The target is a type II toxin-antitoxin system HicB family antitoxin from Streptococcus, or possibly one domain of it: MKKHYPAIISYDNEDKRYYADFPDFKGSVFTDGETYEEILTRAESVLKLMVLEYLETGRELPEPEFSNKAQDGETVVSVGVWLTPLQDKAAQQIVRKNTSLPRWLATEAADAGYNFSEVLRFALLEKLGYSLQEGQYHKAEPAKVNK

The starting binder is a 126-residue nanobody (VHH): QVQLVESGGGLVQAGDSLRLSCAASGRTSSLRAMAWFRQAPGKEREFVAAITLRRGSTYYADSVRGRFTISKDNAKNTVNLRMNSLKSEDTAIYYCAAVGRLFFVKLDDEDFYNYWGQGTQVTVSS

Computed backbone of the complex, before any changes:
């Protein structure tokens, strides 16, 4: 499920930066950037972080209110967030998958003390182009799968 | 550096009104938000109200919503807290706080604020 929230975008001529505010989130979340493209990217990231915090703490997400009016010189943009991946991340769900290995491989890996589930998880994340930093998965660059 | 100086505290009776002011000086152009926190004797410091300096959006703790009003005066680099219908439970040291540029800010979380005043005492007698 994808959910959208309005972000109020403004530009401050004094410090030459764009600002984004999310009025639906009480306790207010805001960020800034040097360019319009940067502020849009940051707004997406900030929305993900705030939604994740709500889900991790069991708080109900606020309902978006798009009728909120921007002040003069402000622009309202709709920022989307995919809830299902964040709900899974917040719950840290583990799914069991049956798999088969050649006997010699399973024996050698077990003798070496590997945890099969951890090795599989790490290998899949790497193949999909993810790396883990500070508890978050980042898609660093497209992985090239060699045979 | 930013310095914050609170003023307007004092002794009042329950039901009275009081106005606190916080003057910011120094490199104030980088400030993004200002807030009031308070600490009663023997209690942890708690959020009272916040205002964003660019857009002027306001946020209040539930215990003060409808009684307190935060406002800004851009010309004087000040933030004011008008406190109406004061109760004895409002007795506390009130601290002004400010935050500069961060990736994102939770306005009701004291850990996000970089600059703090020394506080002003508000005492509400019954």

Numbering is sequential along each chain and follows no antibody scheme. Every structure and binding effect here is a model's presumably reasonable estimate, and none is measured.

The site spans strands and an adjoining helical surface. From the binder's CDR2, R54 pairs with target D12 and D15, R55 pairs with target E74, and Y59 rests on target K26 and G27. In CDR1, R32 meets target Y19 and D32. CDR3 sets F103 and F104 against the target's helical V46 and L49, pairs K106 with target E53, and joins the backbones of L107 and target G27 by hydrogen bonding.

## Mutant 1: F104→Y/L107→I

F104→Y/L107→I in CDR3 is predicted to be neutral, so the starting design remains the running best. Tyrosine keeps the aromatic ring and lies on target V46 and L49 as phenylalanine does. Isoleucine retains the backbone hydrogen bond to target G27 and extends the pairing to S28. Binder V105 also gains a backbone bond to target F30, while binder R55 loses its packing on target E74. The extra bonding brings no evident net benefit.

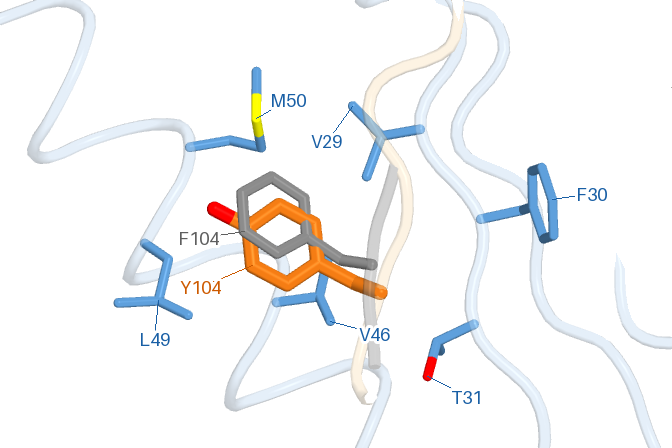
F104→Y, with the old side chain in gray, the new one in orange, and target residues including V46, L49 and M50 in blue. Throughout, dashed lines are the polar contacts of just the one model drawn; the description keeps to bonds found in a majority of the models.

## Mutant 2: R55→I/Y59→F

The CDR2 pair R55→I/Y59→F underperforms in silico and is dropped. Beforehand, R55 touches target I8, bonds to the Q71 backbone and forms a salt bridge with E74, while binder Y59 lies on target K26 and G27. The mutant cannot be placed reliably. Losing the charge or the hydroxyl could matter, but their effects cannot be separated.

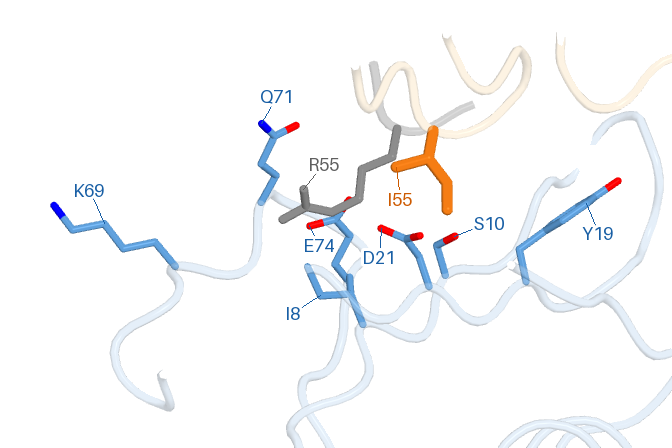
R55→I near target I8, D21, Q71 and E74.

## Mutant 3: R54→K

With R54→K in CDR2, predicted affinity rises, and this mutant becomes the running best. Lysine keeps arginine's packing on target D12 and Y19 and its salt bridge to D15, giving up the bridge to D12. Nearby, binder T52 now meets target F30, and binder Y59 trades contact with target K26 for packing and a hydrogen bond at S28. The smaller cation may let the loop settle more comfortably.

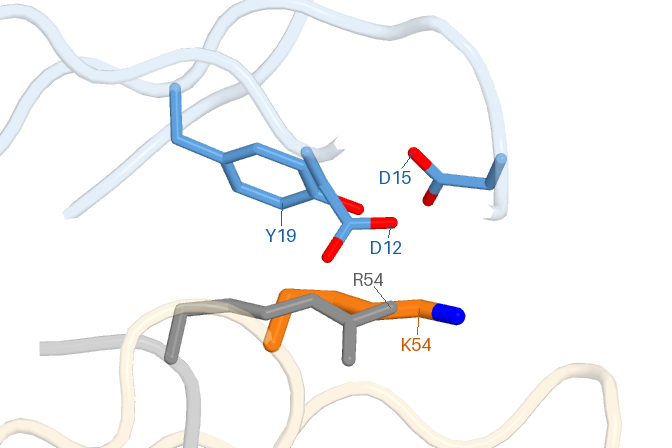
R54→K beside target D12, D15 and Y19.

## Mutant 4: K54→G

The K54→G mutant is expected to be a weaker binder, so lysine stays. Glycine makes no lasting contact, leaving target D12 and Y19 without this packing and D15 without this salt bridge. The acidic patch seems to reward a positive side chain long enough to reach it.

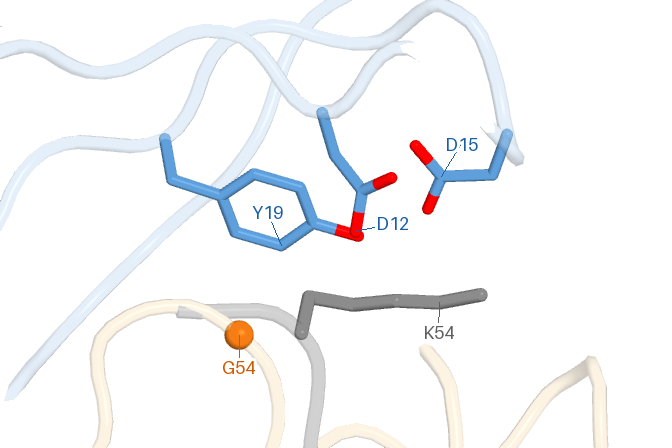
K54→G with target D12, D15 and Y19.

## Mutant 5: K106→G

K106→G in CDR3 is predicted to be strongly deleterious and is set aside. In the running best, the lysine pairs with target E53 but also sits near the positive charge of target R59. The glycine mutant has no dependable placement, so its contacts cannot be read. Loss of the side chain and a looser loop are both plausible causes.

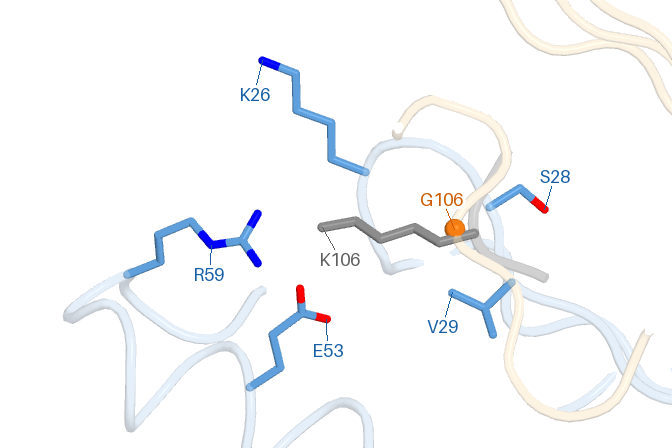
K106→G, overlaid on the earlier design's pose, near target K26, E53 and R59.

## Mutant 6: R55→K

Predicted affinity falls with R55→K in CDR2, and arginine is retained. Lysine preserves the salt bridge to target E74 and adds one to D21, but loses arginine's packing against target I8 and E74. Charge alone appears insufficient here, perhaps because the broad guanidinium group also covers surface.

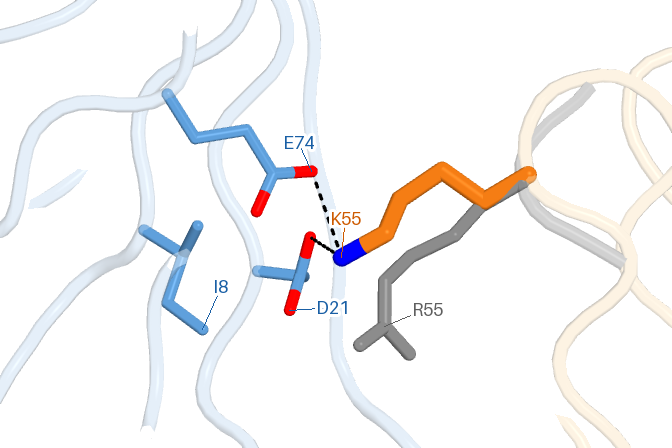
R55→K beside target I8, D21 and E74, with the old binder overlaid on the new pose.

## Mutant 7: L107→Y

L107→Y in CDR3 underperforms the running best in silico. Leucine lies against target S28 and F30, with its backbone bonded to G27 and S28. Tyrosine touches target G27, S28 and V29 but lacks those backbone bonds. Binder A33 and T52 also leave target F30, and binder Y59 loses its hydrogen bond to target S28. The larger ring probably disturbs the fit along the strand, and leucine stays.

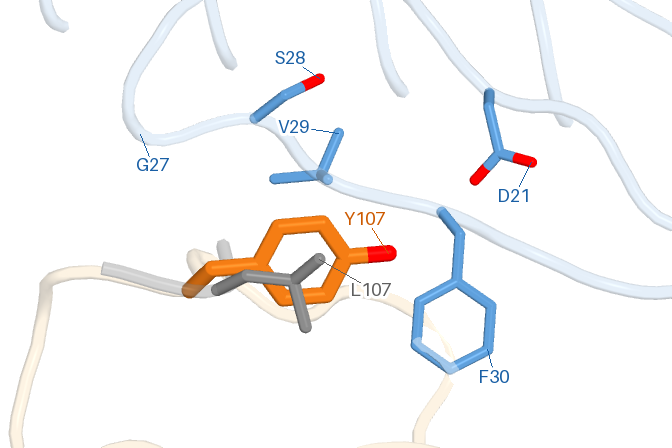
L107→Y alongside target G27, S28, V29 and F30.

## Mutant 8: K106→L

The K106→L mutant is expected to be a much stronger binder and becomes the running best. Leucine gives up the salt bridge to target E53, escapes the like charge of target R59, and nestles against target M50, E53 and Y54. This helical patch apparently suits a nonpolar side chain better than a cation.

Elsewhere, binder F47 and Y59 gain contact with target K26, and binder F103 forms a backbone bond with target F30. The binder gives up hydrogen bonds from R32 to target Y19 and from Y59 to target S28, along with T52's contact on target F30.

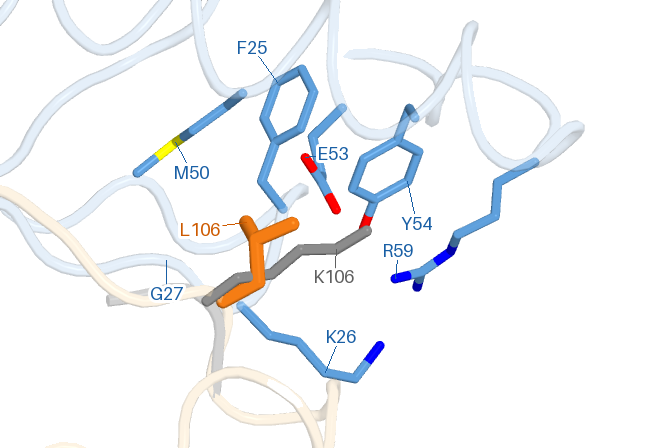
K106→L among target M50, E53, Y54 and R59, with the old binder overlaid on the new pose.

## Mutant 9: K54→R/F103→Y

K54→R/F103→Y, spanning CDR2 and CDR3, makes predicted affinity fall sharply and is not kept. In the running best, K54 bridges to target D12 and D15. Arginine stays on target Y19 and touches D12, but bonds to S10 and D21 instead. Binder Y103 rests on target R42, V46 and L49, without the backbone bond that F103 makes to target F30. That loss may add to the cost of restoring arginine, which was less favored earlier, but the tyrosine is not tested alone.

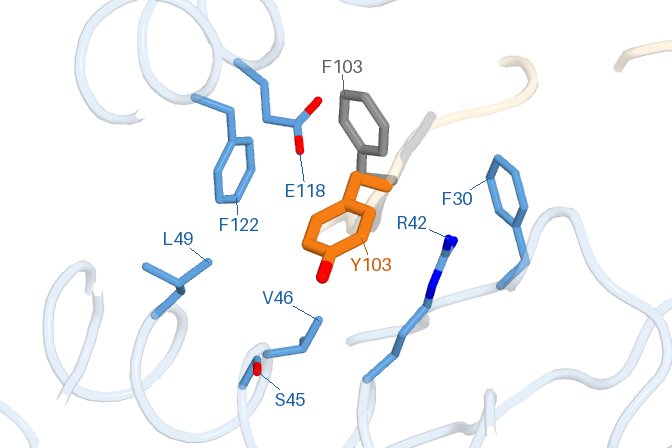
F103→Y near target F30, R42, V46 and L49.

## Mutant 10: D111→G

D111→G in CDR3 leaves predicted affinity essentially unchanged, and the running best stands. Neither aspartate nor glycine holds a persistent contact with the target, which fits a position that contributes little to the interface.

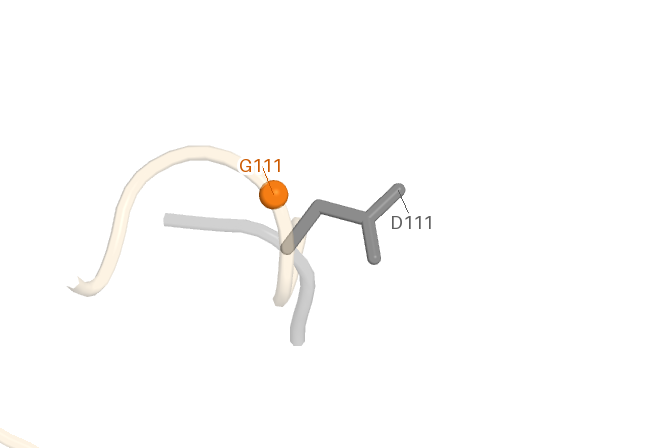
D111→G, with no target residue close enough to be drawn.

## Mutant 11: F104→Y

On its own, F104→Y is predicted to be neutral and is not adopted. Both rings cover target V46, L49 and M50. As in the first mutant, this hydrophobic surface seems to tolerate the hydroxyl without gaining anything from it.

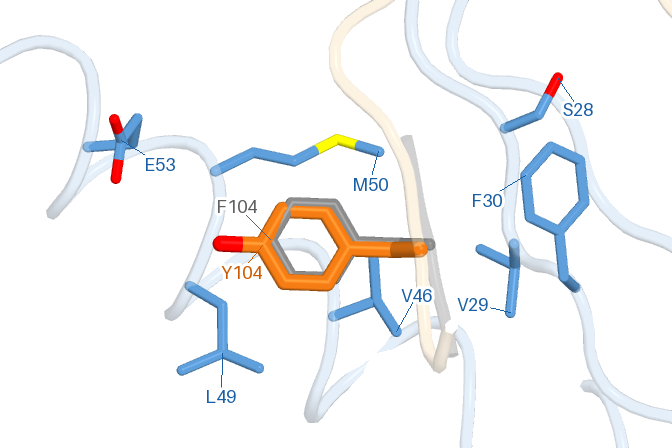
F104→Y against target V46, L49 and M50.

## Mutant 12: L106→P

L106→P underperforms by a wide margin in silico, so leucine remains. Proline abandons target M50, E53 and Y54 and only grazes G27 and S28. Binder F47 and L107 lose their packing on target K26, and binder Y59 leaves target P23. Binder R32 gains contact with target Y19 but approaches the positive R17. Proline probably lacks the reach for the helical patch, and its constrained backbone may distort CDR3.

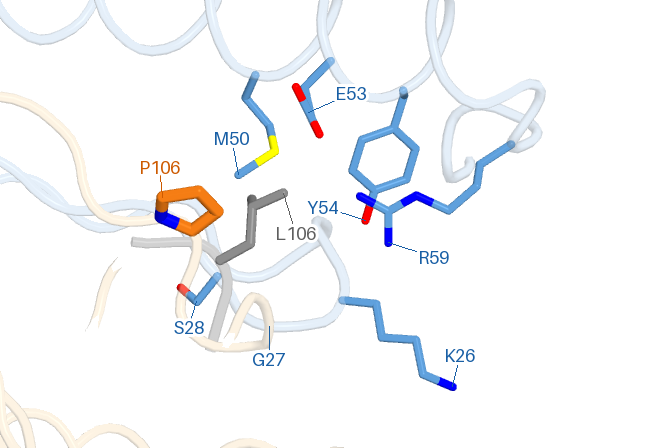
L106→P with target G27, S28, M50, E53 and Y54.

## Mutant 13: R55→S/L102→I

R55→S/L102→I, in CDR2 and CDR3, is expected to give a much weaker binder and is discarded. Serine offers a hydrogen bond to target D21 in place of arginine's salt bridges to D21 and E74 and its packing on I8 and E74. At binder position 102, a glancing contact with target F30 becomes closer packing. The loss of arginine is the likelier cause, given R55→K, although this pair does not isolate it.

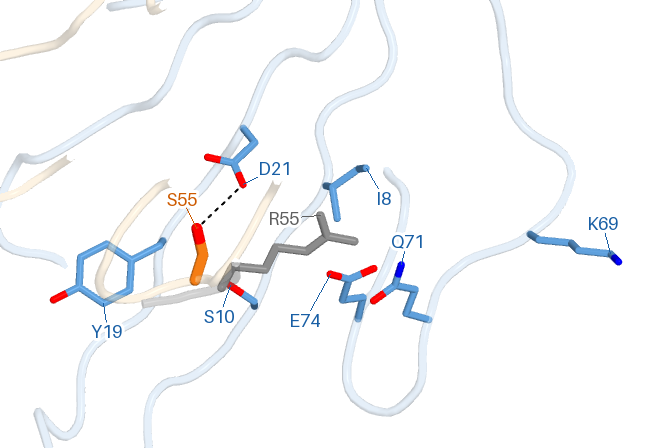
R55→S near target I8, D21 and E74.

## Mutant 14: R32→Y

In CDR1, R32→Y is predicted to be highly deleterious, so arginine stays. R32 lies on target F30, whereas tyrosine contacts target Y19 and S28 and hydrogen-bonds to D21 and S28. The binder shifts on the target: its K54 gains packing on target D12, but F47 leaves target K26 and F103 loses its backbone bond to target F30. The new local contacts seem to come at the expense of the wider fit.

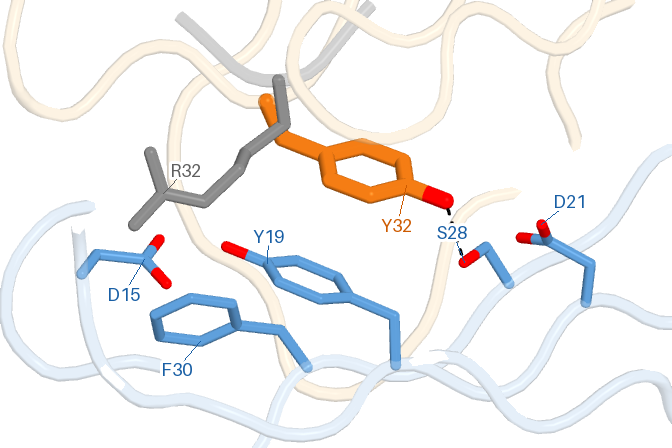
R32→Y among target Y19, D21, S28 and F30.

## Mutant 15: D109→N/D111→G

The CDR3 pair D109→N/D111→G outperforms the running best in silico, and both substitutions are carried forward. D109 places a negative charge near target E53, and asparagine, similar in size but neutral, turns that encounter into a hydrogen bond. Binder D108 gains a salt bridge to target K26, while binder R55 loses packing on target E74. Position 111 still has no stable contact. Because D111→G alone was neutral in the same background, D109→N most likely supplies the gain.

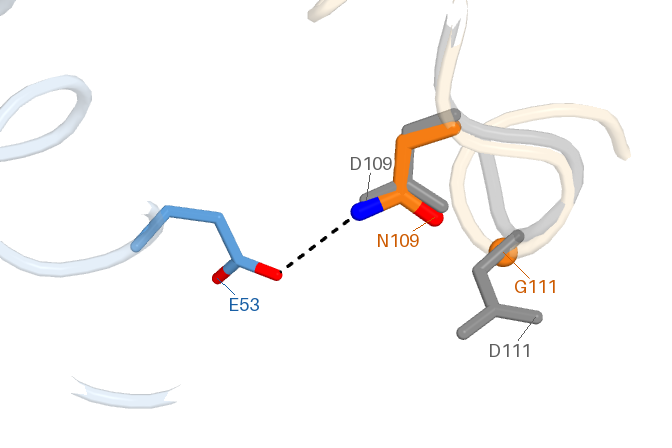
D109→N/D111→G with target E53.

## Mutant 16: F104→L/L106→Y

Predicted affinity falls steeply with F104→L/L106→Y, and neither is kept. Both new residues touch target V29 and M50, but position 104 leaves target V46 and L49, and position 106 leaves target E53 and Y54. Backbone bonds from binder F103 to target F30 and from binder V105 to target S28 also disappear. Exchanging the aromatic and aliphatic positions appears to upset both helix packing and strand pairing, though neither substitution can be blamed alone.

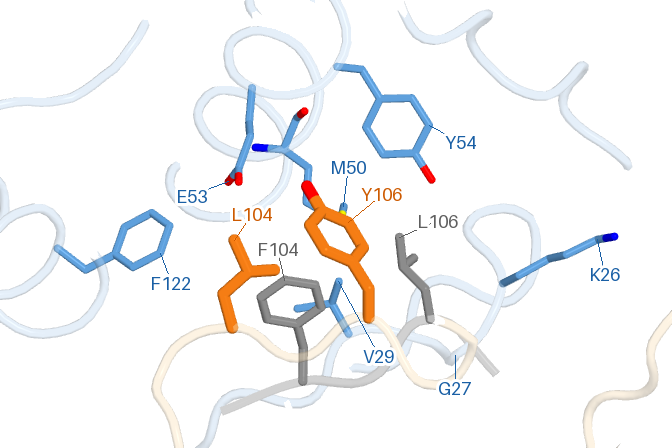
F104→L/L106→Y near target V29, M50, E53 and Y54.

## Mutant 17: Y59→L/F104→E

The Y59→L/F104→E mutant, changed in CDR2 and CDR3, is expected to be a far weaker binder and is rejected. In the running best, Y59 rests on target P23 and K26, and F104 on target V46, L49 and M50. No trustworthy complex emerges for the mutant. A carboxylate on that nonpolar surface would probably be costly, and removing the ring at position 59 may contribute.

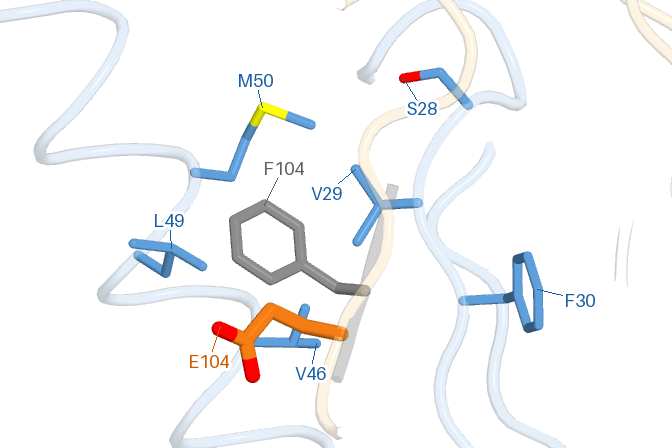
F104→E beside target V46, L49 and M50.

## The best design and what the predictions favor

The overall best carries R54→K/K106→L/D109→N/D111→G. Its interface is modelled with confidence, and it is expected to be a much stronger binder than the starting nanobody.

Its sequence is: QVQLVESGGGLVQAGDSLRLSCAASGRTSSLRAMAWFRQAPGKEREFVAAITLKRGSTYYADSVRGRFTISKDNAKNTVNLRMNSLKSEDTAIYYCAAVGRLFFVLLDNEGFYNYWGQGTQVTVSS

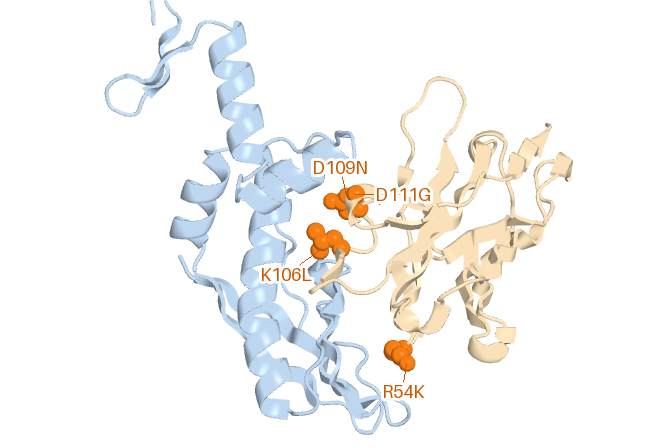
The whole final complex, with the target in pale blue, the binder in pale orange, and side chains that differ from the start as orange spheres.

The predictions favor a CDR3 that pairs its backbone along the target's strand, with binder F103, V105 and L107 bonded to target F30, S28 and K26 respectively. The side chains between them cover the helical surface. Position 104 does well with an aromatic ring, F or Y, on target V46, L49 and M50. At 106, leucine on target M50, E53 and Y54 is the best of the residues tried.

Around this core, the models prefer matched charges in particular shapes: lysine at binder 54 for target D15 and Y19, and arginine at binder 55 for target I8, D21 and E74. Neutral N109 suits target E53, and binder D108 complements target K26 and R59. Binder R32 on target F30 and binder Y59 on target P23 and K26 complete the rim.

The predictions argue against glycine at binder 54 or 106, proline at 106, a shorter side chain at 55, tyrosine at 32 or 107, and an acid beside target E53. With less certainty, they also disfavor a charge at 104. New local contacts tend not to pay when they cost the backbone pairing or the nonpolar packing on the helix.